User: Which surface of this bacterial plasmid stabilization protein does the nanobody cover?

Target: MTIKPDKTFLKRAKKLLKRNPVLREVYKNLYGKLSSDPFDSTLHTHALTGDLRGKYACSLTYELRIIFKLSDDTIHLLDIGTHDEVY

Starting nanobody: QLQLQESGPGLVKPSETLSLTCTVSGGSGLDLYDFWGWIRQPPGKGLEWIGDIFAGELVIYNPSLENRVTISVDTSKNQFSLKLSSVTAADTAVYYCARIEYTAESGKVSDVRGQGTLVTVSS

Here is the predicted structure of the unmutated complex.
């Protein structure tokens, strides 16, 4: 599947990975899994409800989440951050 | 075998822009799932990371160079580039393009690197 990060995601991802260089390999590995299968069991992907209905969350780490939506063959990356920052 | 080759002028005048291109060939080519970057080694000094790019869009620079550096990718040509503006003699170095790997032990490691190209900043 094709991944298309939006501007908000890129801004927040850049800030996070600049401060935490070790997370860059974690992010790289997650990006590859997400492109292959966004519902891979290791991603812990789940559907969101309420105002976030139609979107999904997956785990970058225990504390960090990526919010995305699916459109045809495309994964749109919407947000990245802690539980409190993205929900 | 993945191969990286730097190209560009070896001599740049002070205040001008240093511009280099890295051509990626062999192996999986310029894979957007990797970090592609630039490293330099000034004469008699250690390696200095300049910056890297992921997925063609996520660019992270060395804070000391951030104001002067641009890294970009042309996936149609399997190339990525470095532009460093307003150069001085302090920017004289051997410049390497590389695939960058990040580990808990070392932070950054170039696991595949070009031969390097000397760029001299001189009047």

Advisor: It covers a largely helical face where lysines and an arginine lie among tyrosines and leucines. Every structure and effect described here is predicted, and none comes from a binding measurement. Each step ranks a variant against the parent, the best design so far. Replacements are always in the binder, and numbering is sequential along each chain, with no antibody scheme.

User: What do F54W and L58D do together?

Advisor: In CDR2, Phe54 lies against target Tyr27, Lys28 and Tyr31, and binder Leu58 against target Ala13, Lys14 and Tyr27. Predicted binding is greatly reduced. No reliable pose emerges. A larger ring or a buried charge could be responsible, but this step cannot separate them.

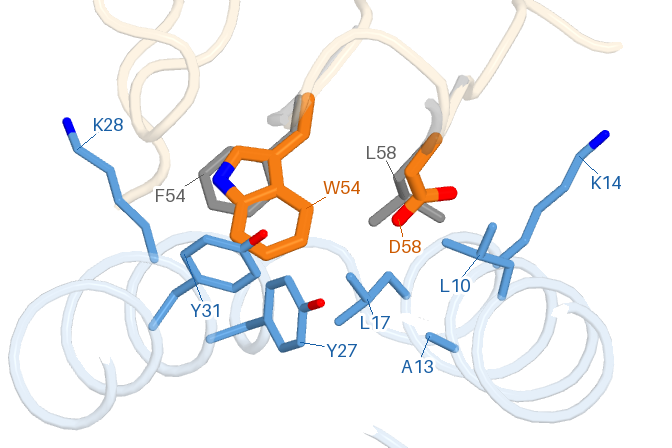
F54W and L58D overlaid on the parent's pose near target Ala13, Tyr27 and Tyr31, with old side chains gray, new ones orange and target residues blue. Throughout, dashed lines are the polar contacts of just the one model drawn; the discussion ignores those that don't recur across predictions.

User: And L58F alone?

Advisor: This puts a ring in place of the leucine touching target Ala13, Lys14 and Tyr27. The variant is predicted to bind far more weakly. Its placement is uncertain, but since phenylalanine is also hydrophobic, shape probably matters here.

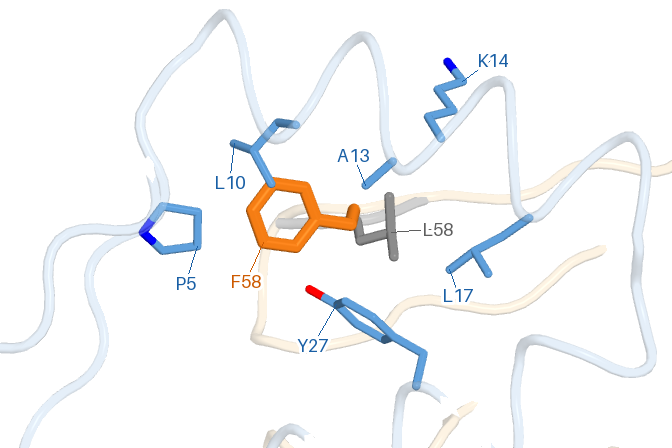
L58F overlaid on the parent's pose near target Ala13, Lys14 and Tyr27.

User: What about Y33W in CDR1?

Advisor: Binder Tyr33 rests on target Tyr31 and Ser35, hydrogen bonding to the serine. The replacement is expected to hurt. The binder has no dependable pose, perhaps because tryptophan is too bulky for this spot.

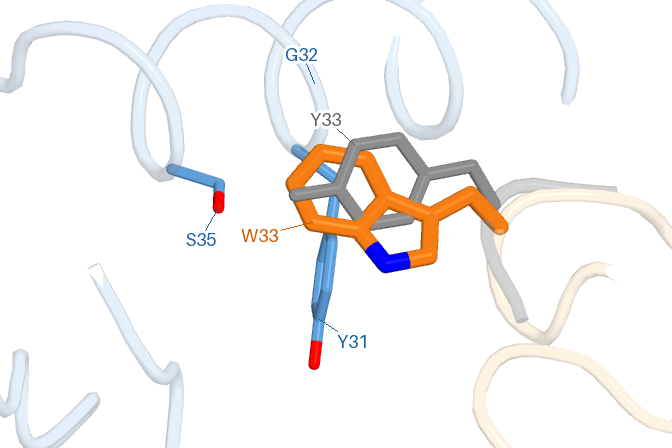
Y33W beside target Tyr31, Gly32 and Ser35.

User: How do I60F and E101R fare?

Advisor: CDR2's Ile60 touches target Leu17, Lys18 and Arg24, while CDR3's Glu101 sits near the similarly charged target Glu25. Predicted binding is improved, and this variant becomes the parent. Binder Phe60 additionally reaches target Lys14, and binder Arg101 forms a salt bridge with target Glu25, although it also approaches the target's positive Lys28. Broader packing and relief of repulsion may both contribute.

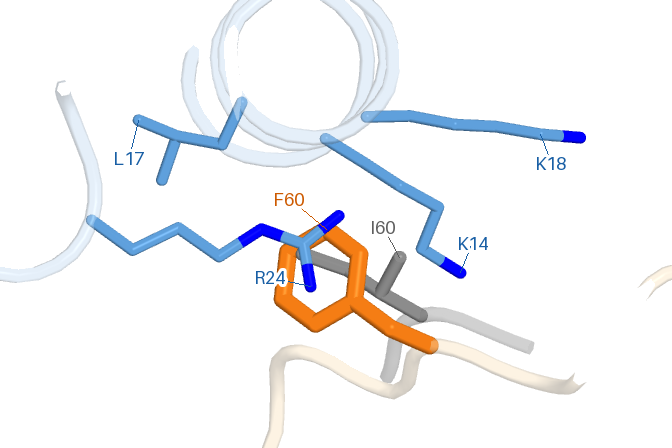
I60F among target Lys14, Leu17, Lys18 and Arg24.

User: What does Y33N do?

Advisor: It removes the tyrosine that contacts target Tyr31 and Ser35. This variant is predicted to bind more tightly and is carried forward. Binder Asn33 still touches target Tyr31 and makes a backbone hydrogen bond with target Lys28, while binder Phe60 leaves target Lys14. Taken with Y33W, this suggests that a smaller side chain fits more easily.

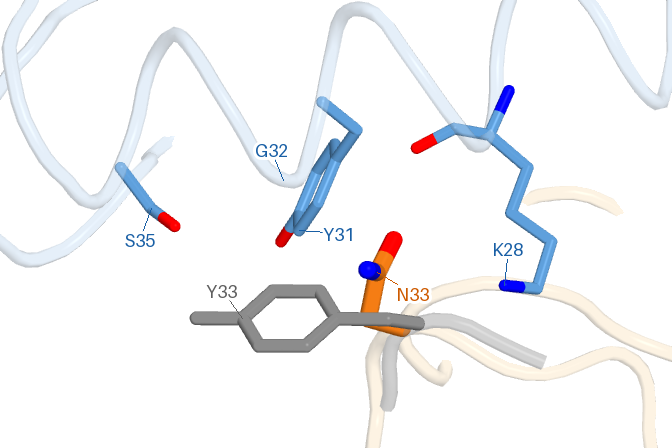
Y33N near target Lys28, Tyr31 and Ser35.

User: What about F35L with Y102H?

Advisor: Phe35 in CDR1 lies along target Arg24 and Lys28, and Tyr102 in CDR3 touches and hydrogen bonds to that arginine. The pair is expected to hurt badly. No trustworthy pose results. Both replacements may disturb the packing around target Arg24, though neither can be singled out.

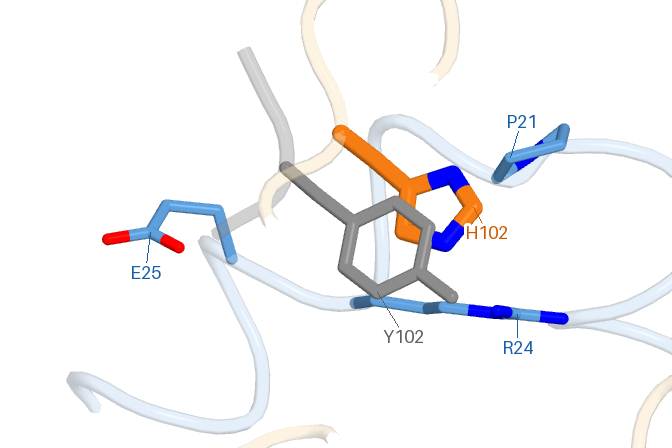
Y102H near target Pro21, Arg24 and Glu25.

User: And D34Y?

Advisor: Asp34 in CDR1 forms a salt bridge with target Lys28. Predicted binding is sharply reduced. The tyrosine finds no lasting partner and the binder shifts, with its Asn33 reaching target Thr2 and its Phe35 trading target Arg24 for Tyr31. The salt bridge probably helps hold the loop in position.

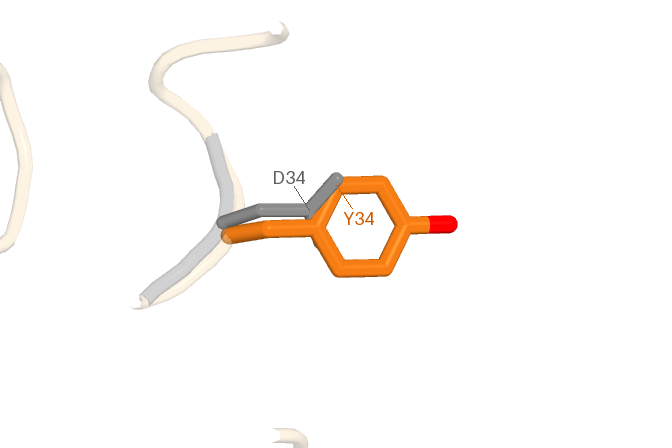
D34Y, with the old binder overlaid on the new pose and no target residue near enough to draw.

User: What happens with F35H?

Advisor: This changes the ring resting on target Arg24 and Lys28. Much weaker binding is predicted. The binder cannot be placed with confidence. A smaller, more polar ring may cover the hydrocarbon stems of those side chains poorly.

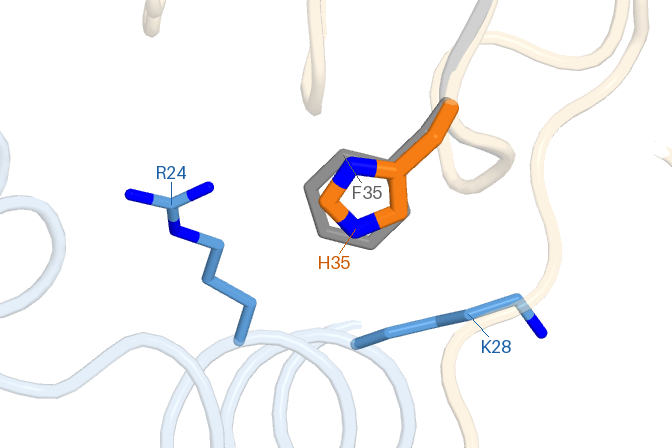
F35H overlaid on the parent's pose beside target Arg24 and Lys28.

User: How about D34E with F35Q?

Advisor: Binder Asp34 pairs with target Lys28, and binder Phe35 contacts target Arg24 and Lys28. Together, the replacements greatly reduce predicted binding. The glutamate keeps the salt bridge and the glutamine hydrogen bonds to target Glu25, but binder Asn33 loses target Lys28 and Tyr31. Lost aromatic packing would agree with F35H, though the longer acid may also matter.

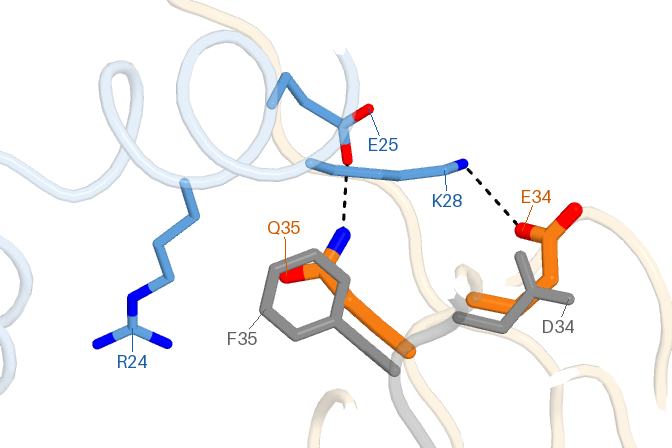
D34E and F35Q near target Arg24, Glu25 and Lys28.

User: What does Y102E do?

Advisor: Binder Tyr102 leans on target Arg24 and hydrogen bonds to it. The replacement is expected to help, so it joins the parent. The glutamate forms a salt bridge with that arginine, touches target Pro21 and makes a backbone hydrogen bond with target Glu25. Binder Asp52 also pairs with the arginine, and binder Phe60 regains target Lys14, while binder Asn33 and Phe35 lose target Lys28. Better charge matching probably outweighs the losses.

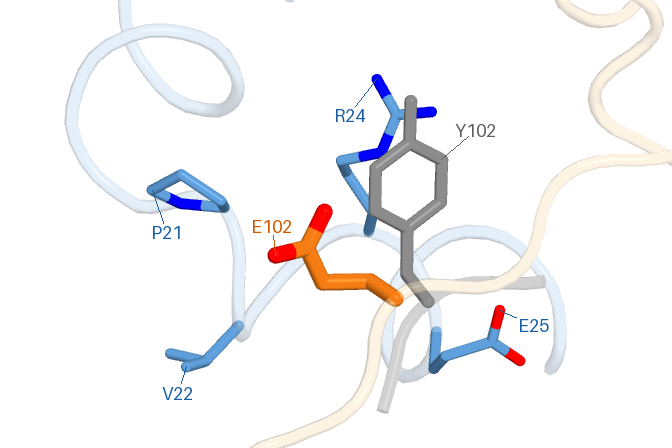
Y102E beside target Pro21, Arg24 and Glu25.

User: And L58H?

Advisor: Binder Leu58 now nestles among target Leu10, Ala13, Lys14 and Tyr27. The variant is predicted to bind much more weakly. Histidine touches target Phe9, Leu10 and Tyr27 and hydrogen bonds to the tyrosine, but leaves target Ala13 and Lys14. The new bond apparently cannot make up for leucine's fit.

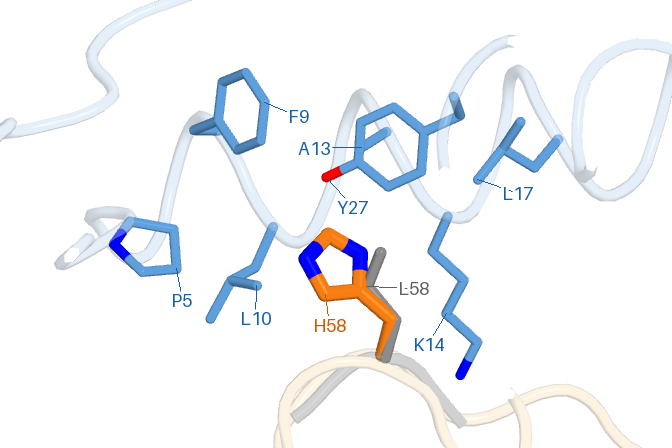
L58H among target Phe9, Leu10, Ala13 and Tyr27.

User: What about R101E?

Advisor: In this parent, binder Arg101 lies near target Lys28 and no longer bridges to target Glu25. Predicted binding is greatly reduced. The glutamate has no stable contact, and neighboring Glu102 loses its backbone hydrogen bond with target Glu25. Arginine's own contacts do not explain this, although an acid here may be repelled by target Glu25.

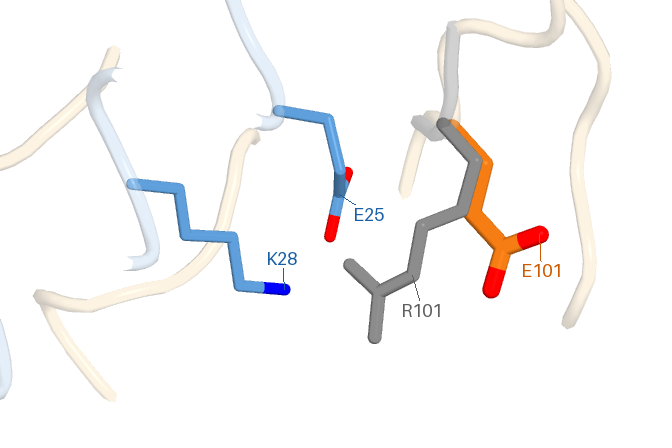
R101E near target Glu25 and Lys28.

User: How do R101K and E102Y compare?

Advisor: Binder Arg101 is close to target Lys28, while binder Glu102 engages target Pro21, Arg24 and Glu25. This combination is predicted to bind more weakly. The lysine makes no persistent contact. The tyrosine hydrogen bonds to target Arg24, which loses its salt bridges to binder positions 52 and 102. That likely undoes the benefit of Y102E, with lysine's share unclear.

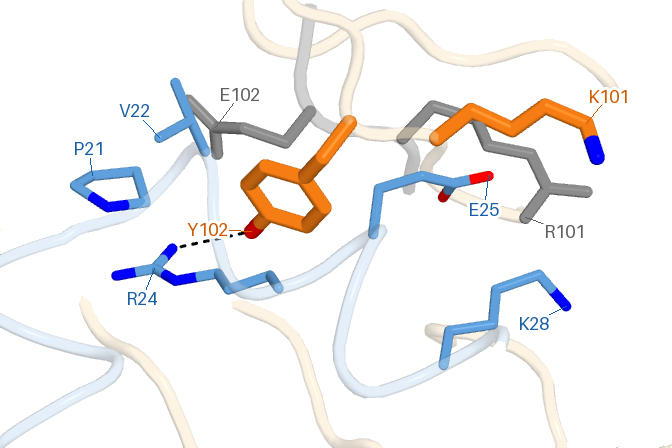
R101K and E102Y near target Pro21, Arg24, Glu25 and Lys28.

User: What happens with I100W?

Advisor: Ile100 in CDR3 only grazes target Arg24. The replacement is expected to hurt considerably. Tryptophan gains no firm contact, and binder Glu102 loses its hold on target Arg24 and Glu25. The added bulk may distort the loop.

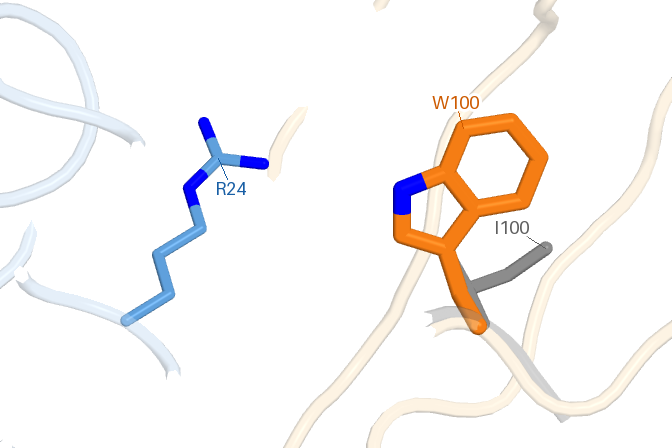
I100W near target Arg24.

User: And L58V with F60Y?

Advisor: Binder Leu58 contacts target Leu10, Ala13, Lys14 and Tyr27, and binder Phe60 covers target Lys14, Leu17 and Lys18. Predicted binding is strongly reduced. No convincing pose appears. Valine may be too short, or tyrosine's hydroxyl poorly accommodated, or both.

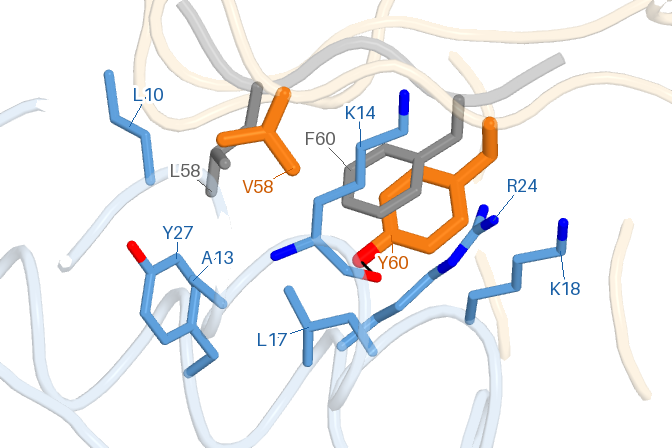
L58V and F60Y near target Leu10, Lys14, Leu17 and Tyr27.

User: What does F54I do?

Advisor: Binder Phe54 spans target Tyr27, Lys28 and Tyr31. With isoleucine, the design is predicted to bind far more weakly. The new side chain keeps target Tyr27 and Lys28 but misses Tyr31, and binder Glu57 loses target Pro5. Phenylalanine's flat ring seems well sized to bridge the tyrosines.

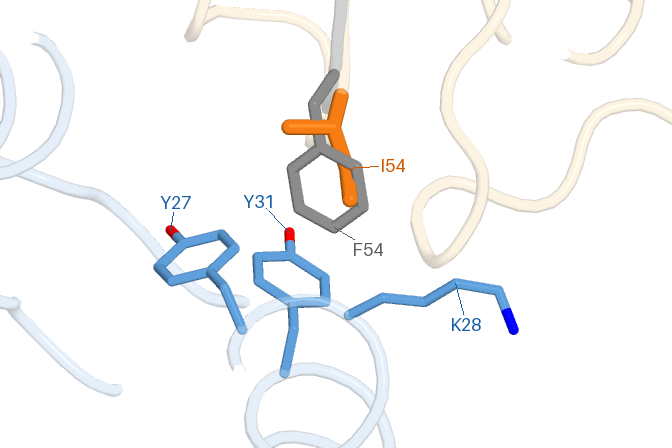
F54I beside target Tyr27, Lys28 and Tyr31.

User: How about F60W with K108T?

Advisor: Binder Phe60 sits on target Lys14, Leu17 and Lys18, while CDR3's Lys108 is near the positive target Arg24. A large reduction in binding is predicted. Tryptophan adds contact with that arginine and a hydrogen bond to the backbone of target Lys14, while threonine has no regular partner. However, binder Asn33 loses target Tyr31, and binder Glu102 loses its bond with target Glu25. The larger ring may nudge the binder, but its effect is not isolated.

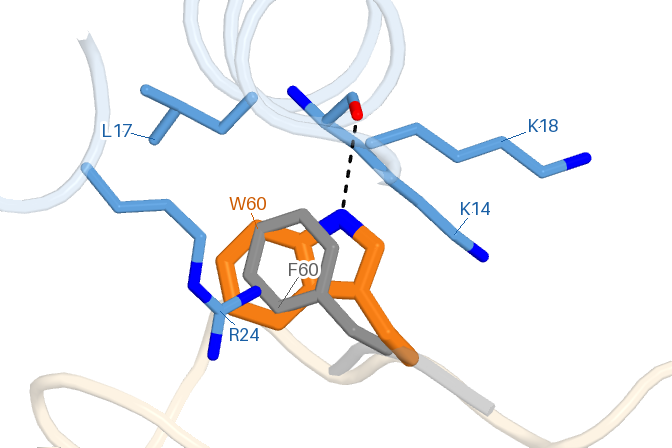
F60W among target Lys14, Leu17, Lys18 and Arg24.

User: What about F54N with R101D?

Advisor: Binder Phe54 meets target Tyr27, Lys28 and Tyr31, and binder Arg101 lies near the same lysine. These replacements are expected to hurt severely. The pose is unresolved. Both plausibly contribute, given the separate results for F54I and R101E.

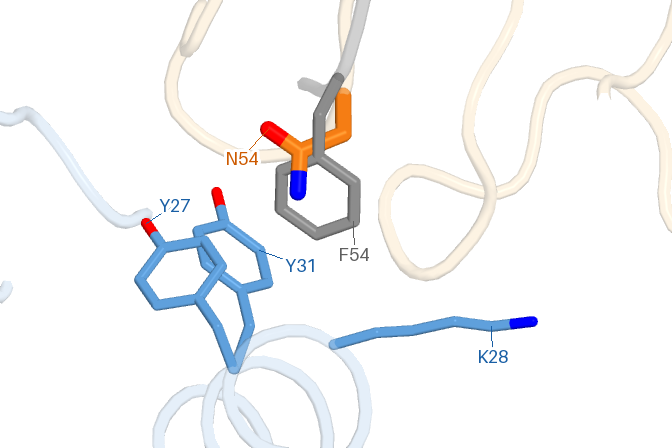
F54N near target Tyr27, Lys28 and Tyr31.

User: And F35R with F60W?

Advisor: Binder Phe35 rests on target Arg24, and binder Phe60 on target Lys14, Leu17 and Lys18. Predicted binding is much reduced. There is no reliable pose to interpret, but the new arginine could repel target Arg24, and tryptophan's bulk could add strain.

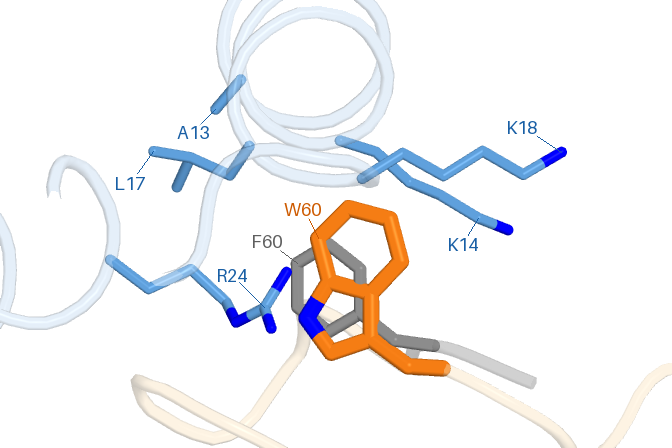
F60W near target Lys14, Leu17, Lys18 and Arg24.

User: Which design ranks highest overall?

Advisor: The variant carrying Y33N, I60F, E101R and Y102E, which is predicted to bind far more tightly than the start.

Its sequence: QLQLQESGPGLVKPSETLSLTCTVSGGSGLDLNDFWGWIRQPPGKGLEWIGDIFAGELVFYNPSLENRVTISVDTSKNQFSLKLSSVTAADTAVYYCARIRETAESGKVSDVRGQGTLVTVSS

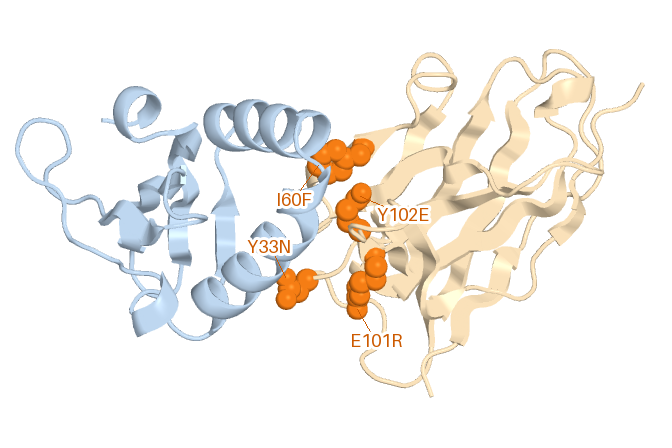
The whole final complex, with the target pale blue, the binder pale orange and side chains that differ from the start as orange spheres.

User: What does this target want from a binder?

Advisor: The predictions favor closely fitted hydrophobic side chains. Binder Phe54 spans target Tyr27 and Tyr31, binder Leu58 fits among target Leu10, Ala13, Lys14 and Tyr27, and binder Phe35 lies on target Arg24. Binder Phe60 covers target Leu17 and the nearby lysines, though its benefit is never isolated.

Around that core, they favor acids facing the target's positive residues: binder Asp34 with target Lys28, binder Asp52 and Glu102 with target Arg24, and framework Glu66 with target Lys18. Of these, only binder positions 34 and 102 are varied. A small polar residue suits binder position 33, and arginine is preferred to an acid at 101.

The predictions disfavor extra bulk at binder positions 33, 58 and 100, polar replacements in the hydrophobic core, and loss of the salt bridge at 34. An added hydrogen bond should not be expected to repay lost packing.